A helical minibinder against a glutaredoxin domain from Saprolegniaceae

The target is a glutaredoxin domain-containing protein from the Saprolegniaceae, a family of water molds.

Target sequence: MMHSIALSRKVVAAACRRMHMEASSSDVTKSAVKELIGASQVVLFSKSYCQFSERVKELFEDMDIQSLTIELDDLDEGAHIQDALRDMTQQCTIPNVFINGKHIGGCESVMKLVKANKLMDTISGDEQAPAHHG

Starting minibinder, 69 residues: SILEELIGRLEELDEYAKKNVKNPKYRKRPHRRARRMIAKARRASLSDAEEFRQYVEMLRDRIIEVAKQ

This is the structural model for those sequences.
């Protein structure tokens, strides 16, 4: 099995090259962003100096959740990616999280799934909450 | 510069965590984040300085919190 980190880095590099070469085309940017969204089971669009992105990263680390983390501040194409995400999802904020290709939302949305004990079910594809009383 | 001041603050926070966070388990994440932010600040533009300042304040608050554990 191919190492998922190495594959993800190749997909990110290819997407950035396409956006860089065709930066004036919003359709190319959206296509590249769709590739990124599909590159891993969990995809986190973030900025390395954003405290809300940090909270999501810490949560994923604590729960042993592997994610493809795309640091928009590290990419020349970062602003174009954020614009495309806004157009595709109506979310203009970071962090911006996708699981299995589905838009989850930002930090608050992730925290809601954790509080409902649904985050791991969402990742696995089992989205029914356990019936528990507390 | 402002960014150099923030680098200095990050270094001081990392040293504070080393001295005051007794459980090394709780020190690893603040240390990693401090070192990463120092590296980024050396390459940042001044237009990002306020977001870096806010990150430094969050990291300080986190280090103080884990130092109580």
């Amino acid at each position: 099995m191919m190492h998922s980190i190495a594959l993800s880095r190749k997909v990110v590099a290819a997407a950035c090259r396409r956006m860089h070469m065709e930066a004036s085309s919003s359709d190319v940017t959206k296509s590249a962003v769709k590739e990124l969204i599909g590159a891993s089971q969990v995809v986190l669009f973030s900025k390395s100096y954003c405290q809300f992105s940090e909270r999501v990263k810490e949560l994923f680390e604590d729960m042993d959740i592997q994610s493809l983390t795309i640091e928009l501040d590290d990419l020349d194409e970062g602003a174009h990616i954020q614009d495309a995400l806004r157009d595709m999802t109506q979310q203009c904020t970071i962090p911006n999280v996708f699981i299995n290709g589905k838009h989850i939302g930002g930090c608050e949305s992730v925290m809601k799934l954790v509080k409902a004990n649904k985050l791991m079910d969402t990742i696995s594809g089992d989205e029914q909450a356990p019936a528990h009383h507390g | 510069s402002i960014l150099e001041e923030l680098i200095g603050r990050l270094e001081e926070l990392d040293e504070y965590a080393k001295k005051n966070v007794k459980n090394p388990k709780y020190r690893k994440r603040p240390h990693r984040r401090a070192r990463r932010m120092i590296a980024k600040a050396r390459r940042a533009s001044l237009s990002d300085a306020e977001e870096f300042r806010q990150y430094v304040e969050m990291l300080r608050d986190r280090i103080i919190e884990v130092a109580k554990q």

The site on the target comprises a loop bearing Ser48, Tyr49 and Cys50, a largely acidic helical surface formed by Gln51, Glu54, Arg55, Glu58, Glu61 and Asp62, and the helical residues Asp73 and Asp74. The binder faces it with its second and third helices. All structures and binding outcomes here are computed predictions, and none comes from an assay. Each mutant is made from, and compared with, the current lead, which at first is the starting design.

1. Binder Glu51, which rests against target Tyr49 from helix 3, is changed to Gly. Predicted affinity is essentially unchanged, and the substitution is not kept. The mutant cannot be placed reliably on the target, but the outcome suggests that this side chain contributes little.

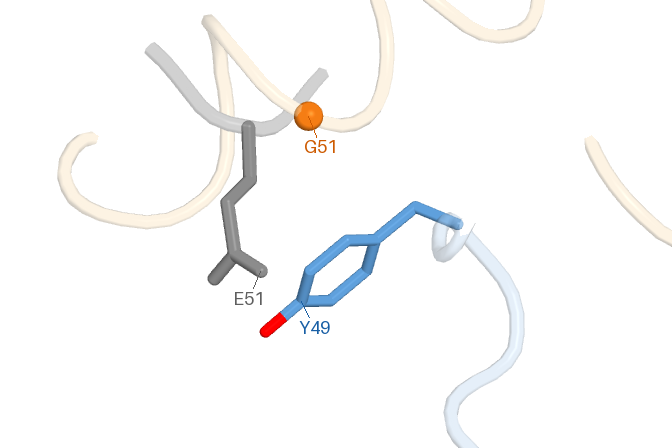
Binder Glu51 to Gly beside target Tyr49, with the old side chain in gray, the new residue in orange and the target in blue. The close-ups each come from a single predicted structure, whose polar contacts are dashed; a bond that most other predictions lack is treated as absent in the text.

2. Binder Arg29 to His replaces a helix 2 residue that lies against target Glu58 and forms salt bridges with Glu61 and Asp62. The change is computed to be unfavorable, and Arg29 stays. The new binding geometry is uncertain, but histidine, short and mostly neutral, probably pairs poorly with these carboxylates.

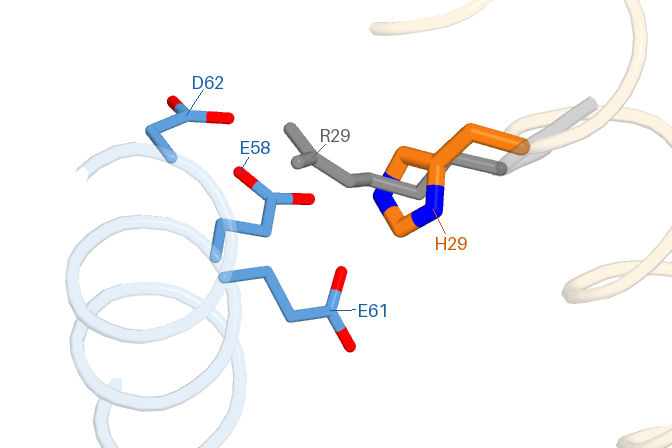
Binder Arg29 to His, overlaid on the earlier pose, with target Glu58, Glu61 and Asp62.

3. This mutant combines binder Arg33 to Gln in helix 2 with Asp48 to Glu in helix 3. The arginine forms salt bridges with target Glu54, Glu58 and Glu61, while the aspartate only grazes target Tyr49. Predicted affinity rises, and the mutant becomes the current lead. Gln33 hydrogen-bonds to target Glu54 and Glu58, and Glu48 both packs against and hydrogen-bonds to target Tyr49. A well-fitted amide or the longer reach of glutamate could be responsible, but their contributions cannot be separated.

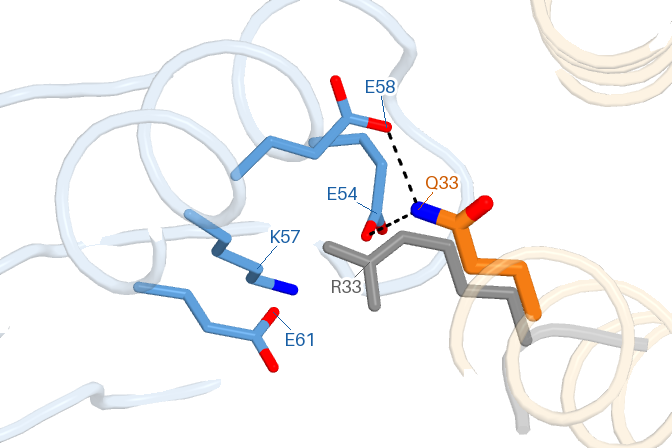
Binder Arg33 to Gln with target Glu54, Lys57, Glu58 and Glu61.

4. Binder Arg29, still paired with target Glu61 and Asp62, becomes Lys. The result is a predicted loss, and the current lead stands. Lysine pairs with target Glu54, Glu58 and Glu61 but not Asp62. Binder Arg32 also loses its salt bridge to target Glu61, and binder Gln33 its hydrogen bond to target Glu58. Positive charge alone seems insufficient without arginine's long reach and broad guanidinium group.

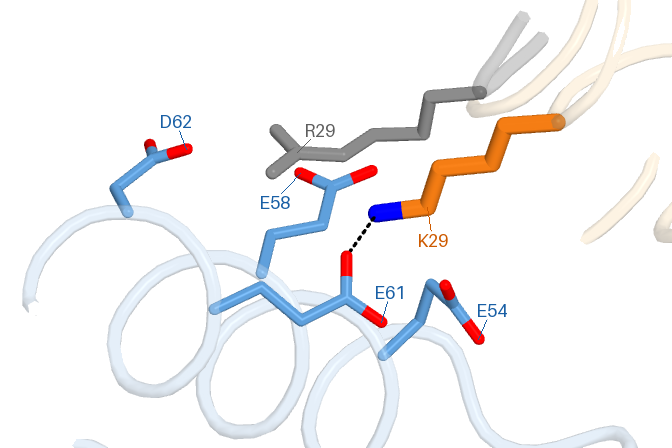
Binder Arg29 to Lys with target Glu54, Glu58, Glu61 and Asp62.

5. Binder Glu51 to Gly is now made in the current lead, where the glutamate again leans on target Tyr49. The substitution is computed to be neutral and is not carried forward. Glycine scarcely reaches the ring, and binder Lys40 loses its salt bridge to target Asp73, so neither contact appears decisive in this setting.

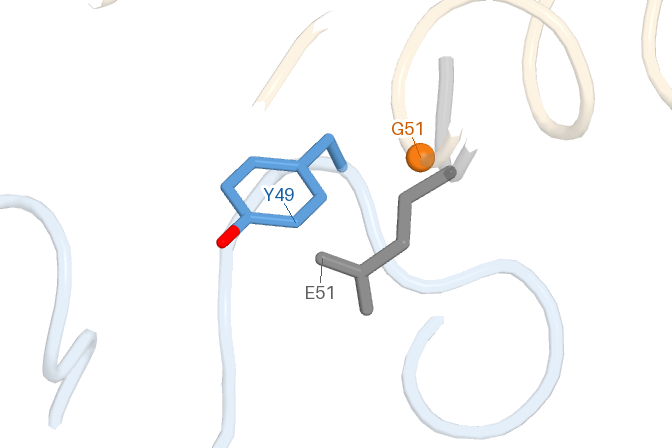
Binder Glu51 to Gly next to target Tyr49.

6. Binder Phe52 to Ile alters another helix 3 residue packed against target Tyr49. This mutant is a better predicted binder and takes over as the current lead. Isoleucine keeps the contact, binder Lys40 now also meets the ring, and binder Arg43 replaces Lys40 as the partner of target Asp74. Binder Glu48 loses its hydrogen bond to the tyrosine. The smaller hydrophobic side chain may let the helices settle more closely around the target loop.

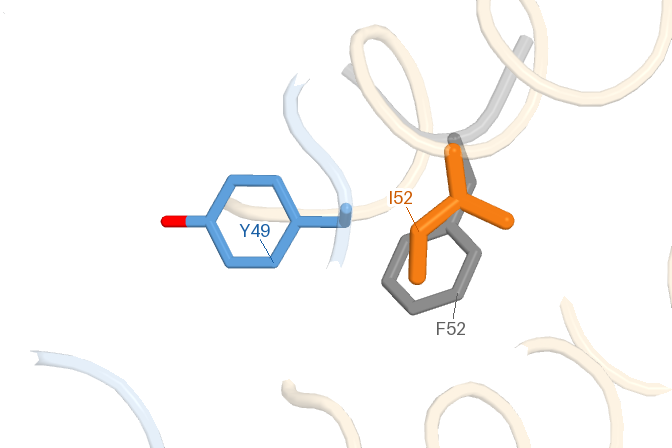
Binder Phe52 to Ile next to target Tyr49.

7. Binder Arg29, the salt-bridge partner of target Glu61 and Asp62, is changed to Tyr. Predicted affinity falls sharply, and arginine is retained. No dependable model of the complex emerges. As with histidine, a neutral ring probably cannot replace an extended cation among these acids.

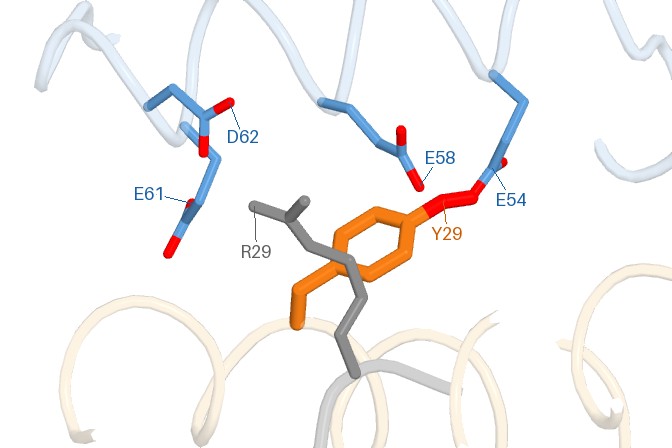
Binder Arg29 to Tyr with target Glu54, Glu58, Glu61 and Asp62.

8. Binder Gln54 to Arg and Tyr55 to Asp are made together in helix 3. The glutamine only brushes target Gln51, whereas the tyrosine packs against target Tyr49 and Glu54 and hydrogen-bonds to the latter. The pair brings a large predicted loss and is set aside. The mutant's placement is unresolved. Exchanging a ring for a carboxylate beside target Glu54 is a plausible cause, although the new arginine may contribute.

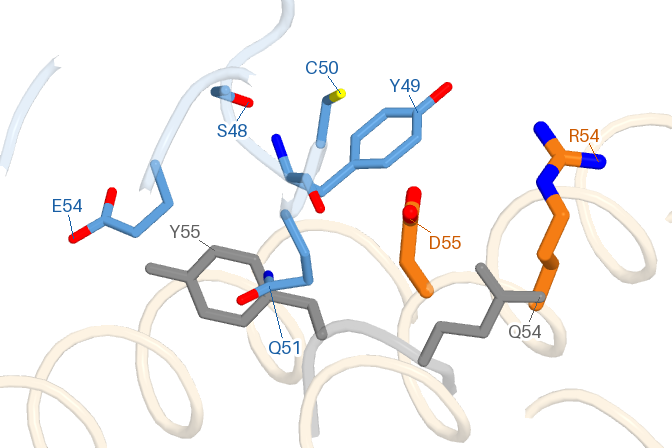
Binder Gln54 to Arg and Tyr55 to Asp with target Ser48, Tyr49, Cys50, Gln51 and Glu54.

9. Binder Arg36 to Tyr replaces a helix 2 residue that, in the current lead, pairs with target Glu54 while lying near the like charge of target Lys57. It is expected to reduce affinity greatly, so Arg36 remains. No clear binding arrangement is found. Losing the cation, or fitting in a rigid ring, may outweigh any relief from repulsion.

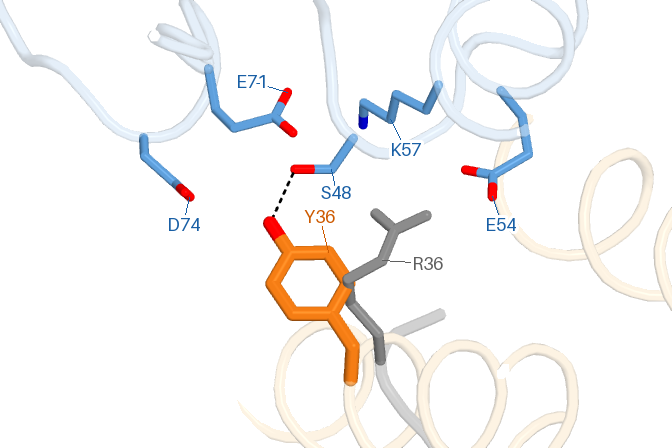
Binder Arg36 to Tyr with target Ser48, Glu54, Lys57, Glu71 and Asp74.

10. Binder Arg29 to Lys is combined with Arg62 to Tyr. The first arginine pairs with target Glu61 and Asp62, and the second, in helix 3, with target Glu58. The mutant is a far poorer predicted binder and is not kept. Its contacts cannot be assigned. Lys29 alone gives a smaller predicted loss in an earlier lead, which suggests that removing Arg62 adds to the cost.

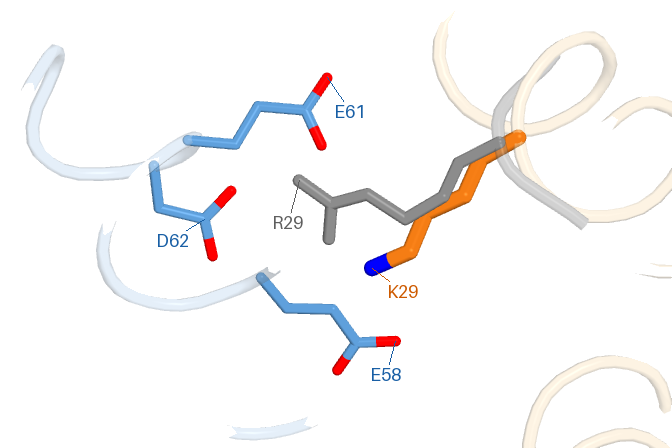
Binder Arg29 to Lys, overlaid on the earlier pose, with target Glu58, Glu61 and Asp62.

11. Binder Lys40 in helix 2, which lies against target Tyr49 and pairs with Asp73, becomes Arg. The substitution is computed to be favorable and enters the current lead. Arginine preserves both interactions and adds a hydrogen bond to target Ser48. Its guanidinium group offers more donors, which probably lets it engage the loop and the aspartate at once.

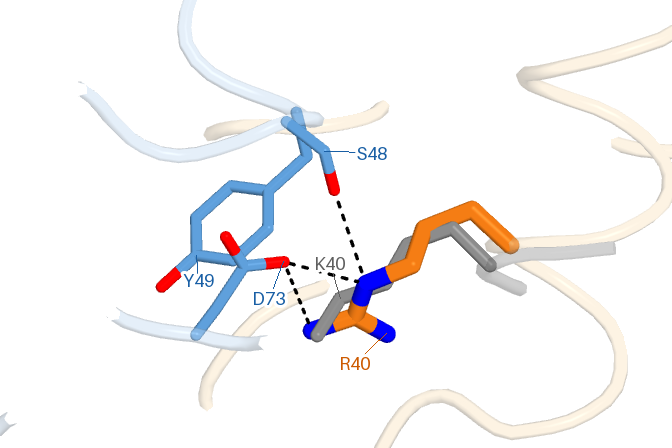
Binder Lys40 to Arg with target Ser48, Tyr49 and Asp73.

12. Binder Arg36 to Met accompanies Arg43 to Lys, both in helix 2. Arg36 now makes only marginal contact with target Glu54, while Arg43 forms a salt bridge with target Asp74. Predicted affinity falls steeply, and both arginines stay. The binder shifts, with Met36 against target Tyr49, Gln51 and Glu54, and Lys43 lacking the salt bridge. Binder Met37 and Arg40 leave target Tyr49, and the hydrogen bond to target Ser48 disappears. The new packing seems to displace better contacts, though either substitution could drive the shift.

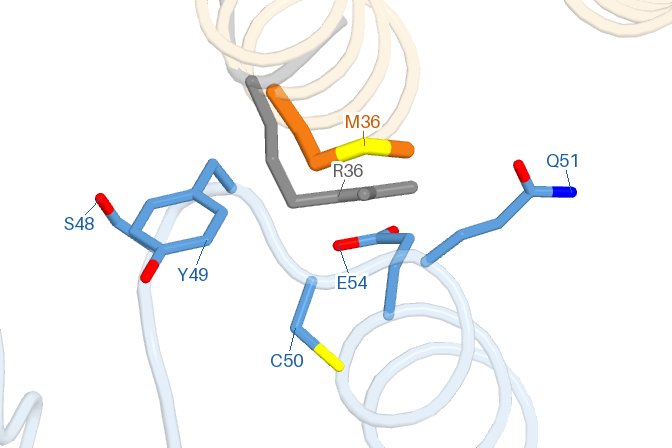
Binder Arg36 to Met, with the old binder overlaid on the new pose, near target Ser48, Tyr49, Cys50, Gln51 and Glu54.

13. Binder Tyr55 to Asn and Met58 to Gln alter helix 3, where the tyrosine contacts target Tyr49 and Glu54 and the methionine covers target Gln51 and Glu54. Together they are computed to be strongly unfavorable, and neither is adopted. In a shifted complex, Asn55 hydrogen-bonds to the backbone of target Gln51, and Gln58 lies against target Gln51 and Phe52. Binder Arg29 loses its salt bridge to target Asp62, and binder Gln33 its hydrogen bond to target Glu54. The amides probably lack the nonpolar surface that holds the helix in position.

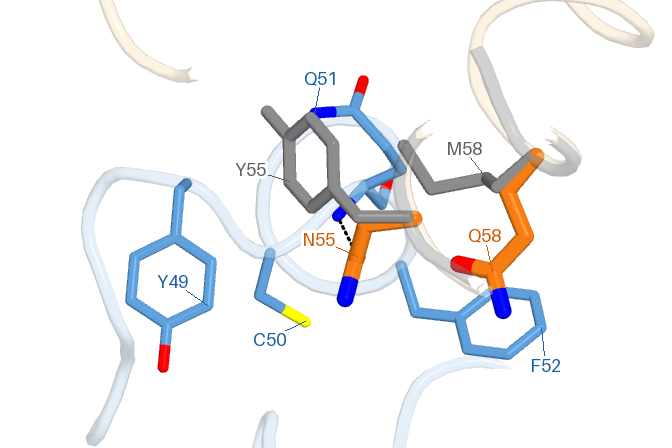
Binder Tyr55 to Asn and Met58 to Gln, with the old binder overlaid on the new pose, near target Tyr49, Cys50, Gln51 and Phe52.

14. Binder Gln33 to Phe is paired with Gln54 to Arg. Gln33 hydrogen-bonds to target Glu54 and Glu58, while Gln54 hardly reaches target Gln51. A large predicted loss leaves the current lead in place. The complex is poorly defined, but a phenyl ring cannot supply those hydrogen bonds and may crowd the acids. An effect of the new arginine cannot be excluded.

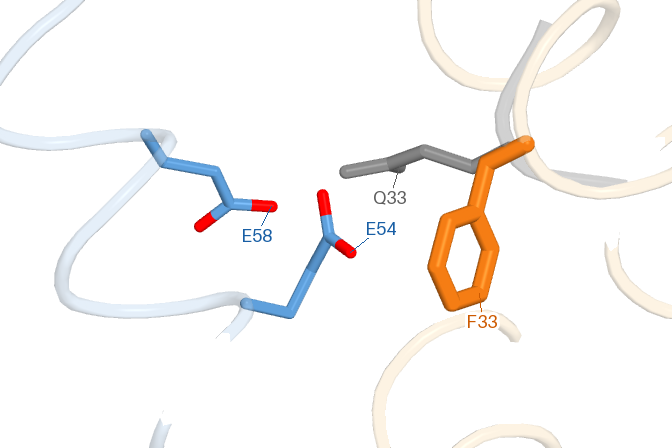
Binder Gln33 to Phe, overlaid on the earlier pose, with target Glu54 and Glu58.

15. Binder Met58, packed against target Gln51 and Glu54, is changed to Asn. This substitution is expected to reduce affinity markedly and is dropped. No reliable contacts are available, but a short polar side chain is unlikely to cover the surface that the long, flexible methionine does.

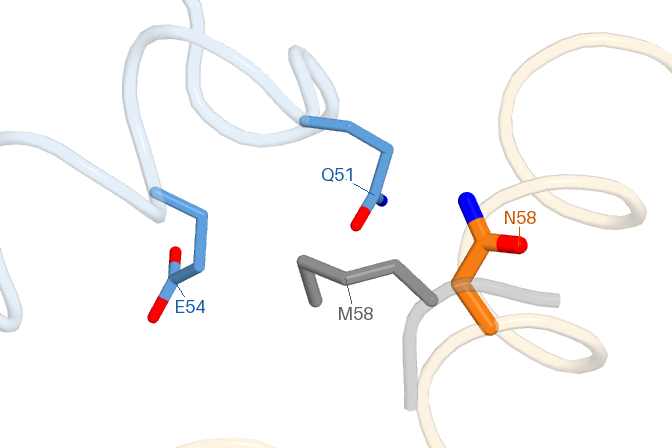
Binder Met58 to Asn with target Gln51 and Glu54.

16. Binder Gln33 to Lys and Glu48 to Gln replace, respectively, a hydrogen-bond donor to target Glu54 and Glu58 and a residue resting on target Tyr49. The mutant is a much poorer predicted binder, and the current lead is unchanged. Its orientation is uncertain, so contacts do not explain the result. Lysine would seem to suit the acids, but it may lack the amide's geometry, or the other substitution may be responsible.

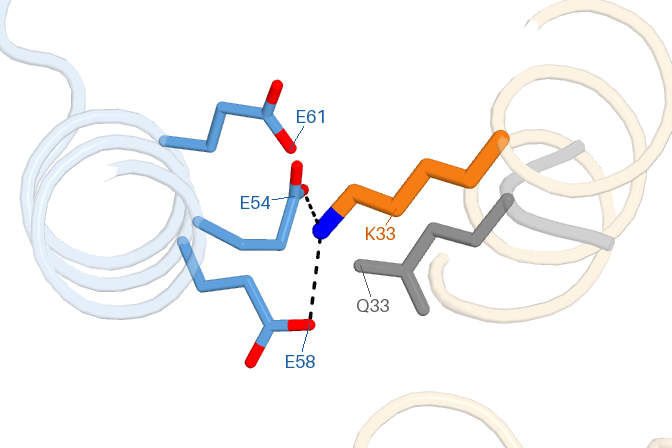
Binder Gln33 to Lys with target Glu54, Glu58 and Glu61.

17. Binder Arg62, which pairs with target Glu58 close to the like charge of target Arg55, becomes Pro. Predicted affinity falls a long way, and the substitution is rejected. No trustworthy bound structure results. Proline cannot form the salt bridge and, lacking a backbone NH, may also distort helix 3.

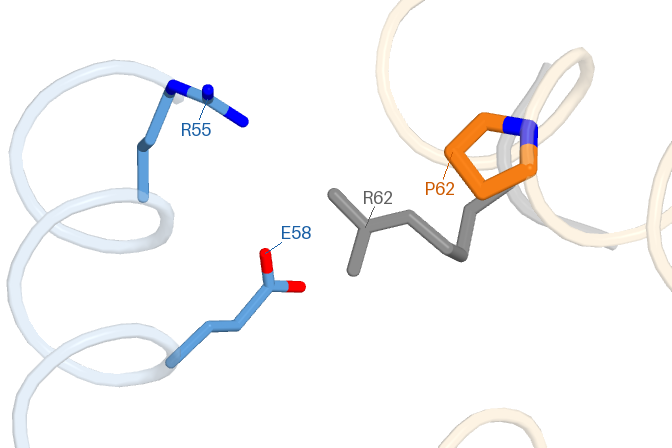
Binder Arg62 to Pro, overlaid on the earlier pose, with target Arg55 and Glu58.

The best design overall is mutant 11, which carries Arg33 to Gln, Lys40 to Arg, Asp48 to Glu and Phe52 to Ile. It is a far better predicted binder than the starting design, and its interface is modelled with confidence.

Final sequence: SILEELIGRLEELDEYAKKNVKNPKYRKRPHRQARRMIARARRASLSEAEEIRQYVEMLRDRIIEVAKQ

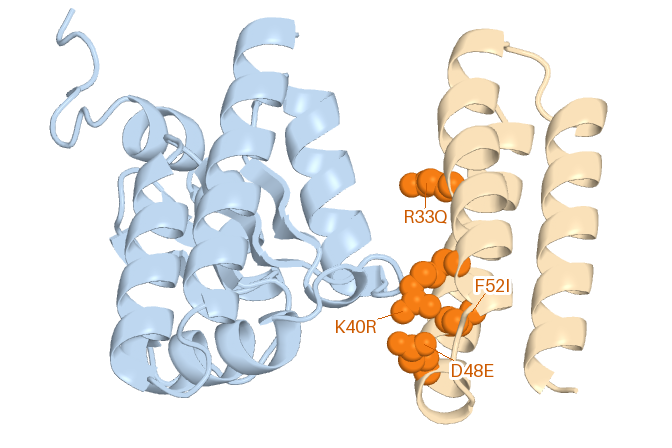
The final complex, with the target in pale blue, the binder in pale orange and the side chains that differ from the start as orange spheres.

Along the target's acidic helix, the predictions favor well-placed arginines and hydrogen-bond donors. Binder position 29 prefers Arg to Lys, His or Tyr opposite target Glu61 and Asp62, and binder Arg32 and Arg62 add salt bridges to target Glu61 and Glu58. Binder Gln33, favored jointly with Glu48, meets the same acids with a neutral amide. Binder Arg36 is best retained despite its slight final contact.

Around target Tyr49, the predictions favor packing by binder Met37, Glu48, Ile52 and Tyr55, with Ile preferred to Phe and Glu51 apparently dispensable. Binder Arg40 links target Ser48, Tyr49 and Asp73, binder Arg43 pairs with target Asp74, and binder Met58 lays a long nonpolar side chain over target Gln51 and Glu54. The changes to avoid, some seen only in combination, are aromatic rings replacing the donors that face the acids, small or polar residues at binder positions 55 and 58, and proline at position 62.